The surface that this minibinder covered on Mu gp16 gemA, a protein from Gammaproteobacteria, was built from several helices and neighboring loops. It ran from a largely polar region near the start of the target's chain, across a helix with exposed tyrosine and isoleucine side chains, to a loop near the far end. All structures and effects on binding described here were computed, and none was measured.

The target sequence, which may be one domain of the protein: MNHRNRLIQLIHIAKRDLCLDDDTYRALLFANGEHSSCSKMNIKQLEMVLAVMEMQGFRRSKNPAGKEAKTPFKRRLSPKSGKAKHAQIDKIRAIWITMAQQGIVRDSSEAALDKYVSRMTGRAGQKGVEHVGWLDASQAYIILESLKNWHKRELADRMKAVGHCIPLNRNGTGLAGYQAVVDEYEVDR

The starting binder, 63 residues long: MTLPELLYEEMYDEAEELAKDYRKFFPSFEEYLDFLQGILDNFGDEDEEQYESFKKIYDKIVN

Backbone model:
């Protein structure tokens, strides 16, 4: 991986560690790197963005900065590598609860979600992950995207059953993306 | 970095390798392709460049 791509990777880690929403992140990029996307920046701009994120509390180094100004209350952000994973797990839980409220799943409990997770992560005689909270970042992404696909198919089936138009993907070969299907379902409710 | 993030940053080699690594989490090639198709469909009109880049990766995997 080249130096440029390593800087971009660090900026994305910092976004997650600082818990920045997309709007705040894009504003930070634009204000400090003159672009809303890292892909358009040179190395100097990327280094400036990363430096600002370090001033906001992102830590990639253990070097003590013993003479800088005290900012103990600015460190109430406690980013860890597991924090980005927790956001995906929270999204999984939110979708599960929504599907239960919509009657797509019968049981909204964590135990029922854990059974789904175990089934989806178990393969070829391997025991699946027993609790949604134990997913690693890669597994959490896969479960989240798989759950979105299941949810949108159920919503599409409901819209089809009542004769509503169903949003299609760009080629008309299948369903539109998750948010488009969810948005269409909500319009007629 | 997630697959959409790699595509947004134009890190296409890394995106291709990540997409290929997902294969091991699915019991069949069909389920794996359904997963990738779902990701592809989540790109909106404002993400045309990312869609086209991932479509090339997807087609390479299918063929």
């Amino acid at each position: 991986m080249n130096h440029r791509n390593r800087l971009i990777q660090l900026i994305h880690i910092a976004k997650r560690d600082l818990c920045l929403d997309d709007d705040t992140y894009r504003a930070l990029l634009f204000a400090n790197g003159e672009h809303s996307s890292c892909s358009k920046m040179n190395i100097k701009q990327l280094e400036m963005v990363l430096a600002v994120m370090e001033m906001q509390g992102f830590r990639r180094s253990k070097n003590p900065a013993g003479k800088e100004a005290k900012t103990p209350f600015k460190r109430r952000l406690s980013p860890k590598s597991g924090k980005a994973k927790h956001a995906q797990i929270d999204k999984i839980r939110a979708i599960w609860i929504t599907m239960a409220q919509q009657g797509i799943v019968r049981d909204s409990s964590e135990a029922a979600l854990d059974k789904y997770v175990s089934r989806m992560t178990g393969r070829a005689g391997q025991k699946g992950v027993e609790h949604v909270g134990w997913l690693d970042a890669s597994q959490a992404y896969i479960i989240l995207e798989s759950l979105k696909n299941w949810h949108k198919r159920e919503l599409a089936d409901r819209m089809k059953a009542v004769g509503h138009c169903i949003p299609l993907n760009r080629n008309g070969t299948g369903l539109a993306g998750y948010q488009a299907v969810v948005d269409e379902y909500e319009v007629d409710r | 970095m997630t697959l959409p993030e790699l595509l947004y940053e134009e890190m296409y080699d890394e995106a291709e390798e990540l997409a290929k690594d997902y294969r091991k989490f699915f019991p069949s090639f069909e389920e794996y392709l359904d997963f990738l198709q779902g990701i592809l469909d989540n790109f909106g009109d404002e993400d045309e460049e990312q869609y086209e880049s991932f479509k090339k990766i997807y087609d390479k995997i299918v063929n």

In the starting model, the binder's first helix lay against target His12, its Pro4, Tyr22, Phe25, Phe35 and Ile39 gathered around target Tyr141 and Ile142, and its third and fourth helices met the loop bearing target Arg170. Each step mutated the running best, initially this design, and was compared with it.

The first step changed leucine 3 to methionine and phenylalanine 26 to leucine, and was computed to be unfavorable. Leu3, in the first helix, had grazed target Tyr141, while Phe26, in a loop, had lightly touched target Arg123, Ile142 and Ser146. The variant had no reliable bound model, and such faint contacts could not explain the setback.

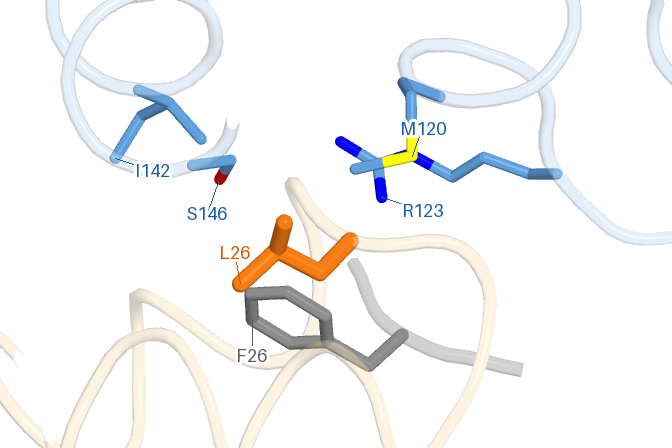
Phenylalanine 26 to leucine near target Met120, Arg123, Ile142 and Ser146, with the old side chain gray, the new one orange and target residues blue. Here and below, any dashes link polar atoms that lie close in one sampled model; a bond that most other predictions lack is treated as absent in the text.

Mutating aspartate 47 to tyrosine was computed to be strongly unfavorable. This loop residue had only skimmed target Arg170, and the variant could not be placed with confidence. Losing a negative charge near the arginine may have mattered, although the contacts offered little evidence.

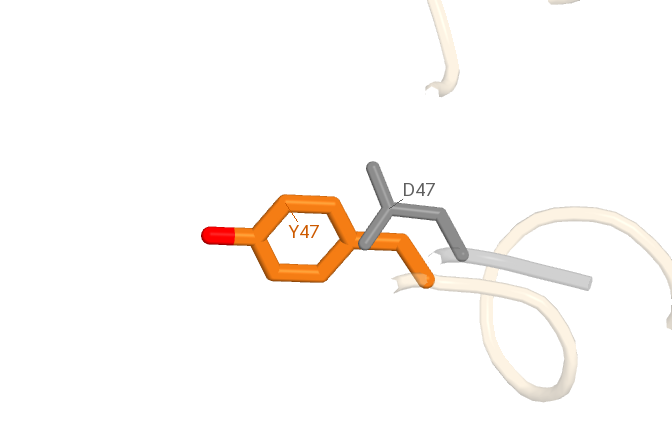
Aspartate 47 to tyrosine, with no target residue near enough to be drawn.

Changing tyrosine 51 to aspartate, in the fourth helix, was also computed to be strongly unfavorable. The tyrosine had rested against target Arg170 and hydrogen-bonded to target Asn171. No dependable complex emerged with aspartate, suggesting that a complementary charge could not replace the ring's reach and broad face.

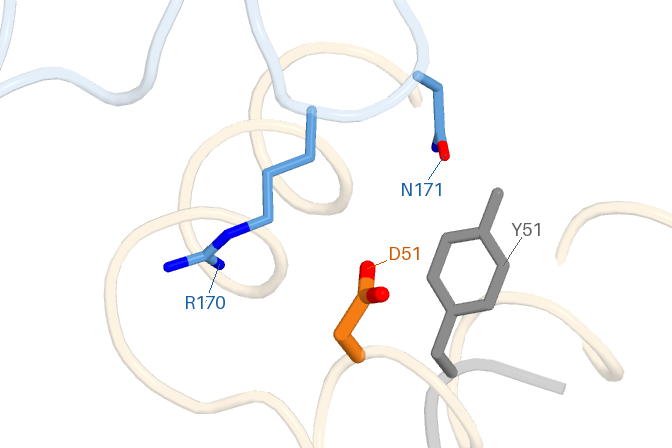
Tyrosine 51 to aspartate beside target Arg170 and Asn171.

Next came glycine 44 to glutamate, in the third helix, which was computed to be favorable. Glycine had offered only a backbone hydrogen bond to target Arg170. Glutamate kept that bond, lay against target Asn169 and Arg170, and added both a salt bridge to the arginine and a hydrogen bond to its backbone. A side chain here apparently made use of unoccupied surface. This variant became the running best.

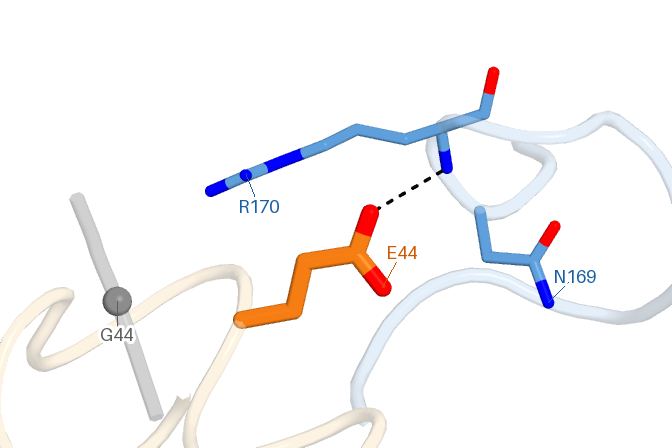
Glycine 44 to glutamate beside target Asn169 and Arg170.

Phenylalanine 35 to tryptophan and phenylalanine 43 to histidine, both in the third helix, were together computed to be neutral. Phe35 had leaned on target Ile142 and Glu145. Tryptophan extended this to Tyr141 and Ser146, with hydrogen bonds to Ser146 and the Ile142 backbone, while position 43 lost its faint touch on target Tyr141. The added contacts brought no net gain, and neither mutation was kept.

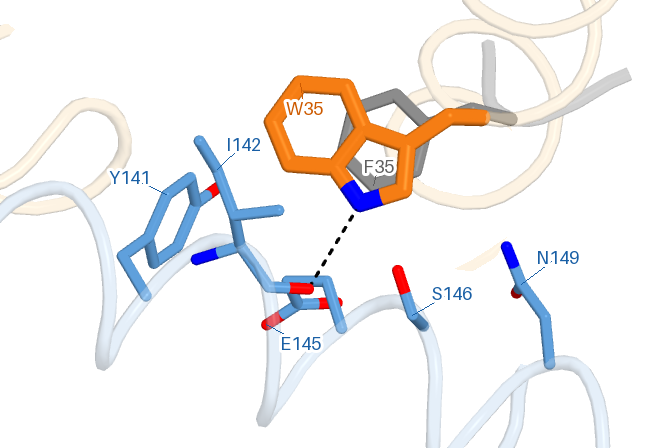
Phenylalanine 35 to tryptophan among target Tyr141, Ile142, Glu145, Ser146 and Asn149.

Replacing glutamate 44 with leucine was computed to make little difference. Leucine gave up the salt bridge and hydrogen bonds but still nestled against target Asn169 and Arg170. This suggested that glutamate's advantage over glycine owed more to covering that surface, or to steadying the helix, than to charge. Glutamate stayed.

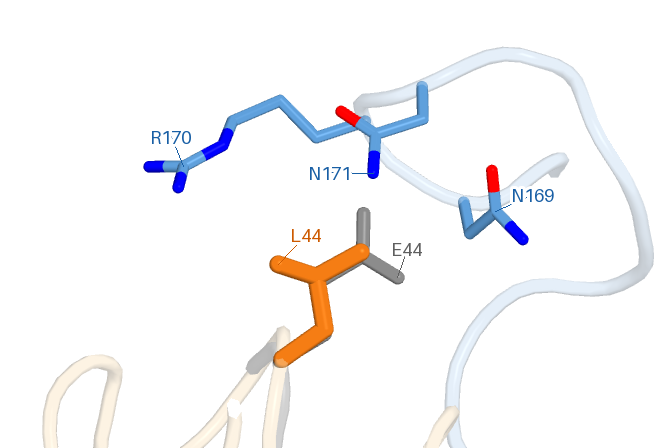
Glutamate 44 to leucine beside target Asn169, Arg170 and Asn171.

For asparagine 42 to aspartate, in the third helix, the computed effect was highly unfavorable. The asparagine had hydrogen-bonded to target Glu145 and the backbone of target Tyr178. Aspartate retained the backbone bond and gained a salt bridge to target Lys148, but put a negative charge beside Glu145. Turning a hydrogen-bond donor into a repelling neighbor probably cost more than the bridge returned.

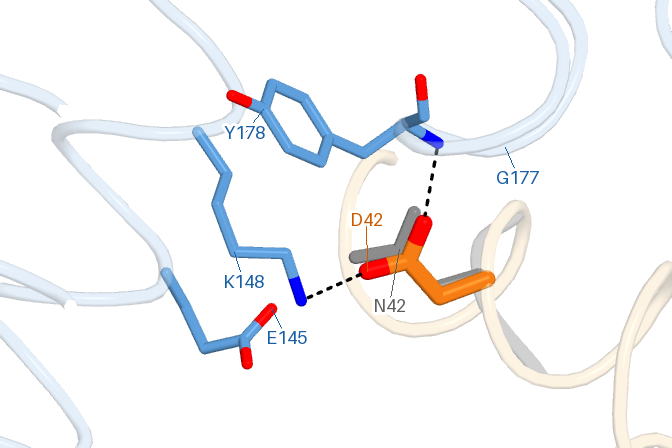
Asparagine 42 to aspartate among target Glu145, Lys148, Gly177 and Tyr178.

A step combining glutamate 14 to methionine with glutamate 31 to aspartate was computed to be strongly unfavorable. Glu14, in the second helix, had hydrogen-bonded to target Asn5, and Glu31, in the third, had brushed target Arg123. The variant's placement was uncertain. Methionine is a poor hydrogen-bond partner, but the two mutations' effects could not be separated.

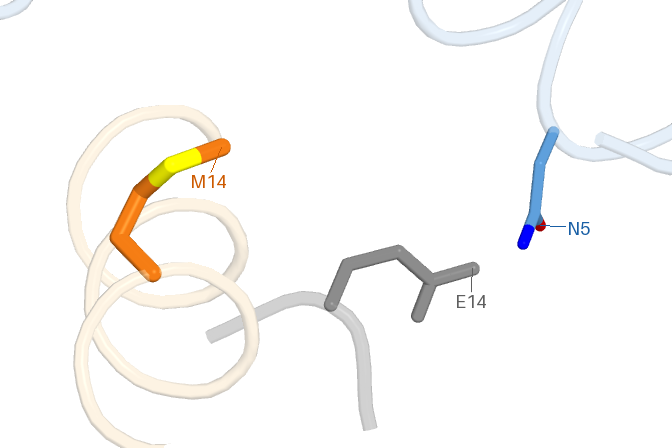
Glutamate 14 to methionine near target Asn5.

Glutamate 31 to glutamine, paired with isoleucine 39 to leucine in the same helix, was computed to be unfavorable. Position 31 lost its marginal contact with target Arg123, whereas Leu39 sat against target Tyr141 and Glu145 as isoleucine had. A salt bridge from binder Glu5 to target Arg16 also disappeared, but no single cause stood out.

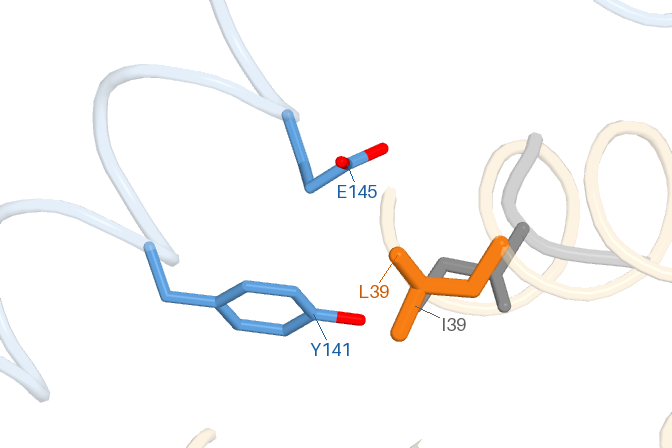
Isoleucine 39 to leucine beside target Tyr141 and Glu145.

The mutation of phenylalanine 35 to asparagine was computed to be strongly favorable. The ring's contacts with target Ile142 and Glu145 gave way to one with target Asn149. Elsewhere, binder Thr2 settled against target Ala137 and Tyr141, and binder Phe25 against target Met120, while binder Met1 and Glu5 left target His12. Since tryptophan had brought no gain in its paired step, a small polar residue may have suited this site by letting the binder reseat itself. The variant became the running best.

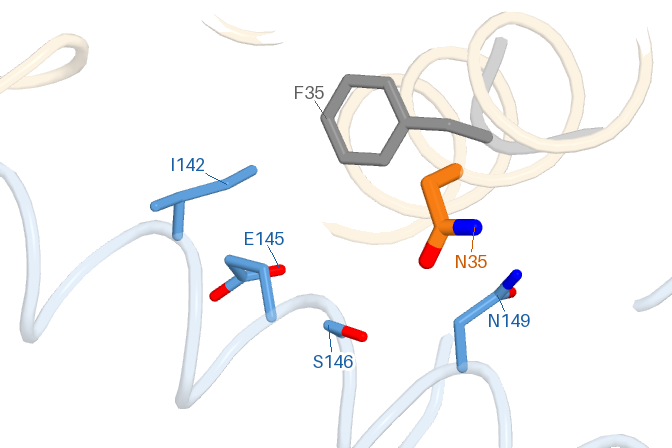
Phenylalanine 35 to asparagine near target Ile142, Glu145, Ser146 and Asn149.

Together, proline 4 to glutamine and lysine 24 to asparagine were computed to be unfavorable. Pro4, in the first helix, had pressed against target Tyr141, which glutamine hardly reached. Lys24, in the second helix, had lain along target Gln126, whereas the shorter asparagine only grazed target Met120 and Arg123. Either loss could have been responsible.

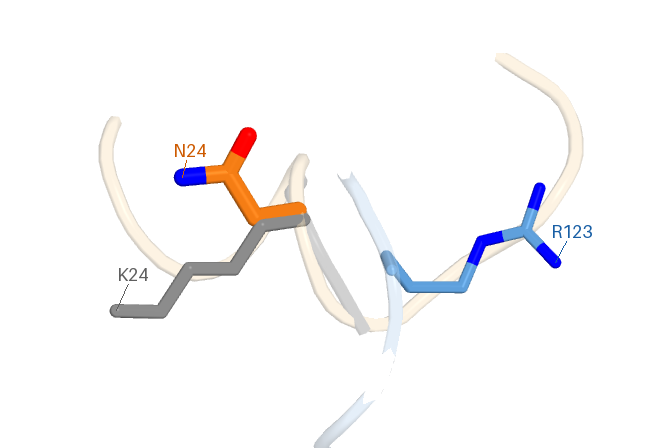
Lysine 24 to asparagine near target Arg123.

Leucine 18 to glutamate and lysine 24 to arginine, both in the second helix, were computed to be favorable as a pair. Glu18 hydrogen-bonded to target Ser138, which leucine had scarcely touched, and Arg24 hydrogen-bonded to target Gln126, where lysine had simply rested. Long polar side chains seemed to suit these polar partners, though neither mutation could be credited alone. Both entered the running best.

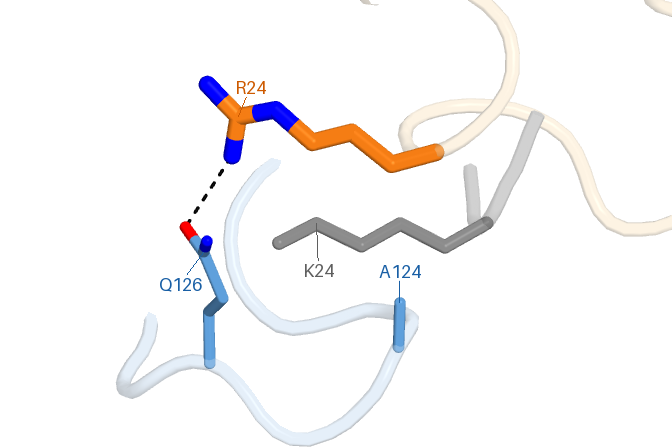
Lysine 24 to arginine beside target Ala124 and Gln126.

Trimming glutamate 10 to alanine was computed to be strongly unfavorable. From the loop after the first helix, Glu10 had lain against target His12, formed a salt bridge with target Arg26, and hydrogen-bonded to target Ser37 and the Cys38 backbone. A methyl group could supply none of these polar bonds, which plausibly explained why no reliable complex was found.

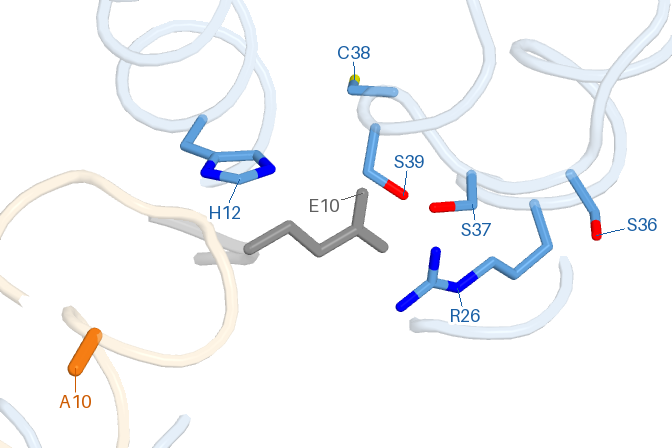
Glutamate 10 to alanine among target His12, Arg26, Ser37, Cys38 and Ser39.

Glutamate 10 to aspartate was computed to be roughly neutral. The shorter side chain left glutamate's partners and instead touched and hydrogen-bonded to target Ser39. Read alongside alanine, this implied that the site needed a carboxylate or similar polar group more than any particular partner. Glutamate was retained.

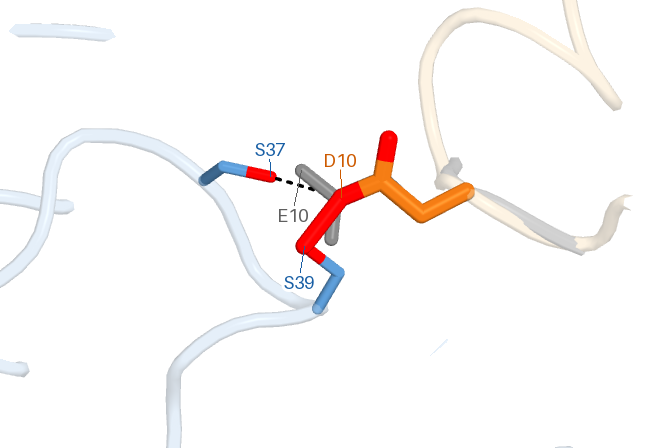
Glutamate 10 to aspartate beside target Ser37 and Ser39.

The combination of glutamate 5 to tyrosine and isoleucine 39 to valine was computed to be highly unfavorable. Glu5, in the first helix, by then only skimmed target Pro79, while Ile39 lay against target Glu145. With no trustworthy model of the variant, the cost could not be divided between the lost charge and the shortened side chain.

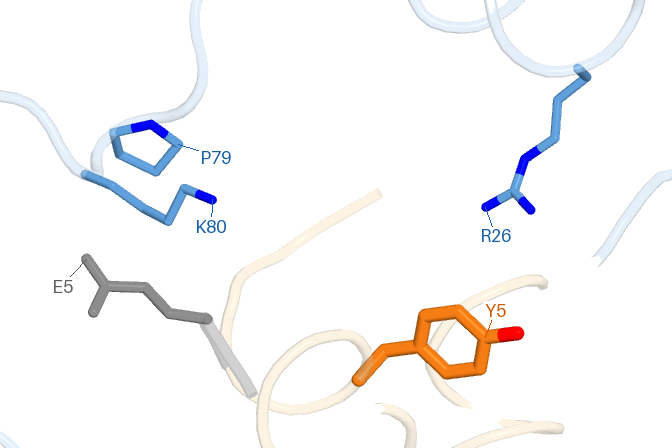
Glutamate 5 to tyrosine near target Arg26, Pro79 and Lys80.

Reversing a charge in the first helix, glutamate 9 to arginine, was computed to be strongly unfavorable. Glu9 had touched and hydrogen-bonded to target His12, and the variant found no convincing position. Arginine probably lost that bond while bringing positive charge close to target Lys80.

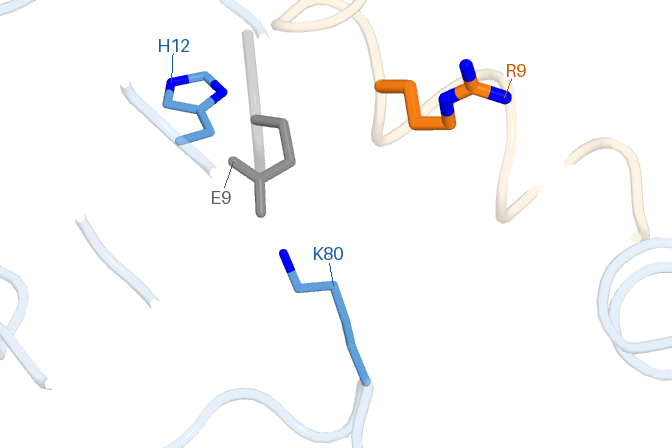
Glutamate 9 to arginine near target His12 and Lys80.

Methionine 11 to leucine, in the loop after the first helix, was computed to be very unfavorable. Met11 had no lasting contact with the target in the running best, yet the variant could not be modelled reliably in complex. The contacts did not explain this.

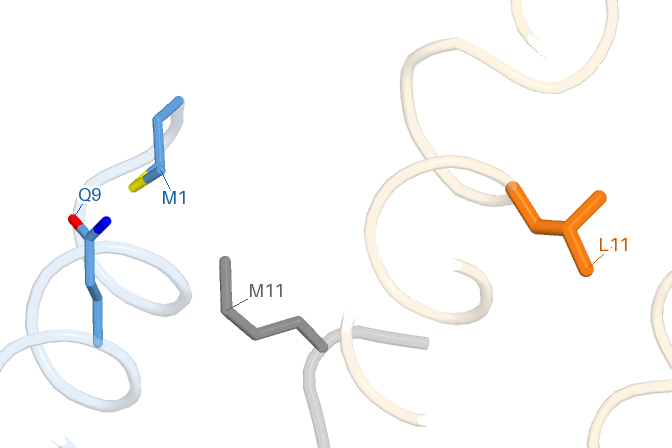
Methionine 11 to leucine near target Met1 and Gln9.

Changing glutamate 5 to lysine and arginine 24 to tyrosine was computed to be strongly unfavorable. Glu5 had been in slight contact with target Pro79, and Arg24 had hydrogen-bonded to target Gln126. The variant's placement was again uncertain. Both steps that removed Glu5 fared poorly, hinting that its charge mattered, but each included another mutation.

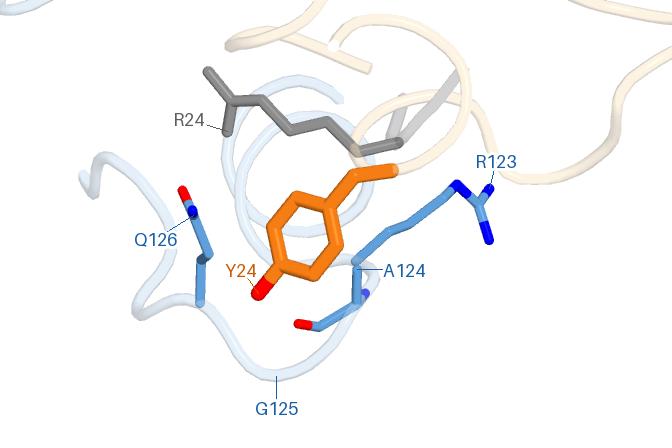
Arginine 24 to tyrosine beside target Arg123, Ala124, Gly125 and Gln126.

The best design overall carried glycine 44 to glutamate, phenylalanine 35 to asparagine, leucine 18 to glutamate and lysine 24 to arginine. It was computed to be far more favorable than the start, and its interface was predicted with confidence.

Its sequence: MTLPELLYEEMYDEAEEEAKDYRRFFPSFEEYLDNLQGILDNFEDEDEEQYESFKKIYDKIVN

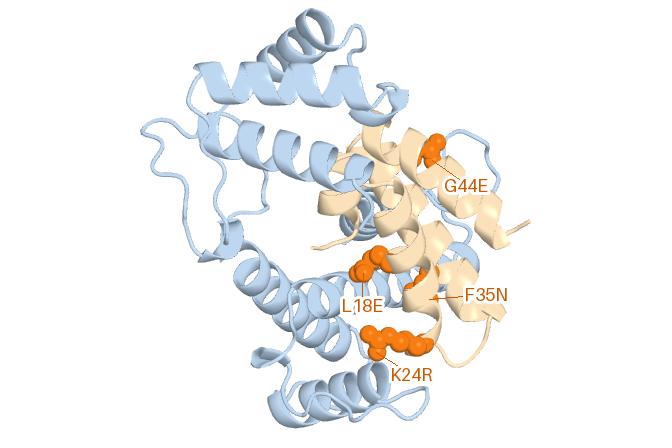
The whole final complex, with the target pale blue, the binder pale orange and the side chains that differ from the start as orange spheres.

In sum, the predictions favored a nonpolar center surrounded by well-matched polar groups. In the final model, binder Leu3, Pro4, Tyr22, Phe25 and Phe26 covered target Tyr141, Ile142 and Met120, although none was tested alone. Beside them, position 35 did best as a small polar asparagine, which in that model hydrogen-bonded to target Asn149, and position 42 called for a neutral hydrogen-bond donor facing target Glu145. At target Arg170, the predictions favored tyrosine at binder position 51, aspartate at 47, and a substantial side chain, charged or not, at 44. Toward target His12 and Arg26, they favored glutamate at 9 and either acidic residue at 10. Glu18 and Arg24 were favored jointly, reaching target Ser138 and Gln126.

The predictions argued against negative charge at binder position 42, positive charge at 9, and cutting back to alanine at 10 or aspartate at 51. They also favored leaving Met11 and Asp47 alone, since even residues with little or no target contact proved costly to replace.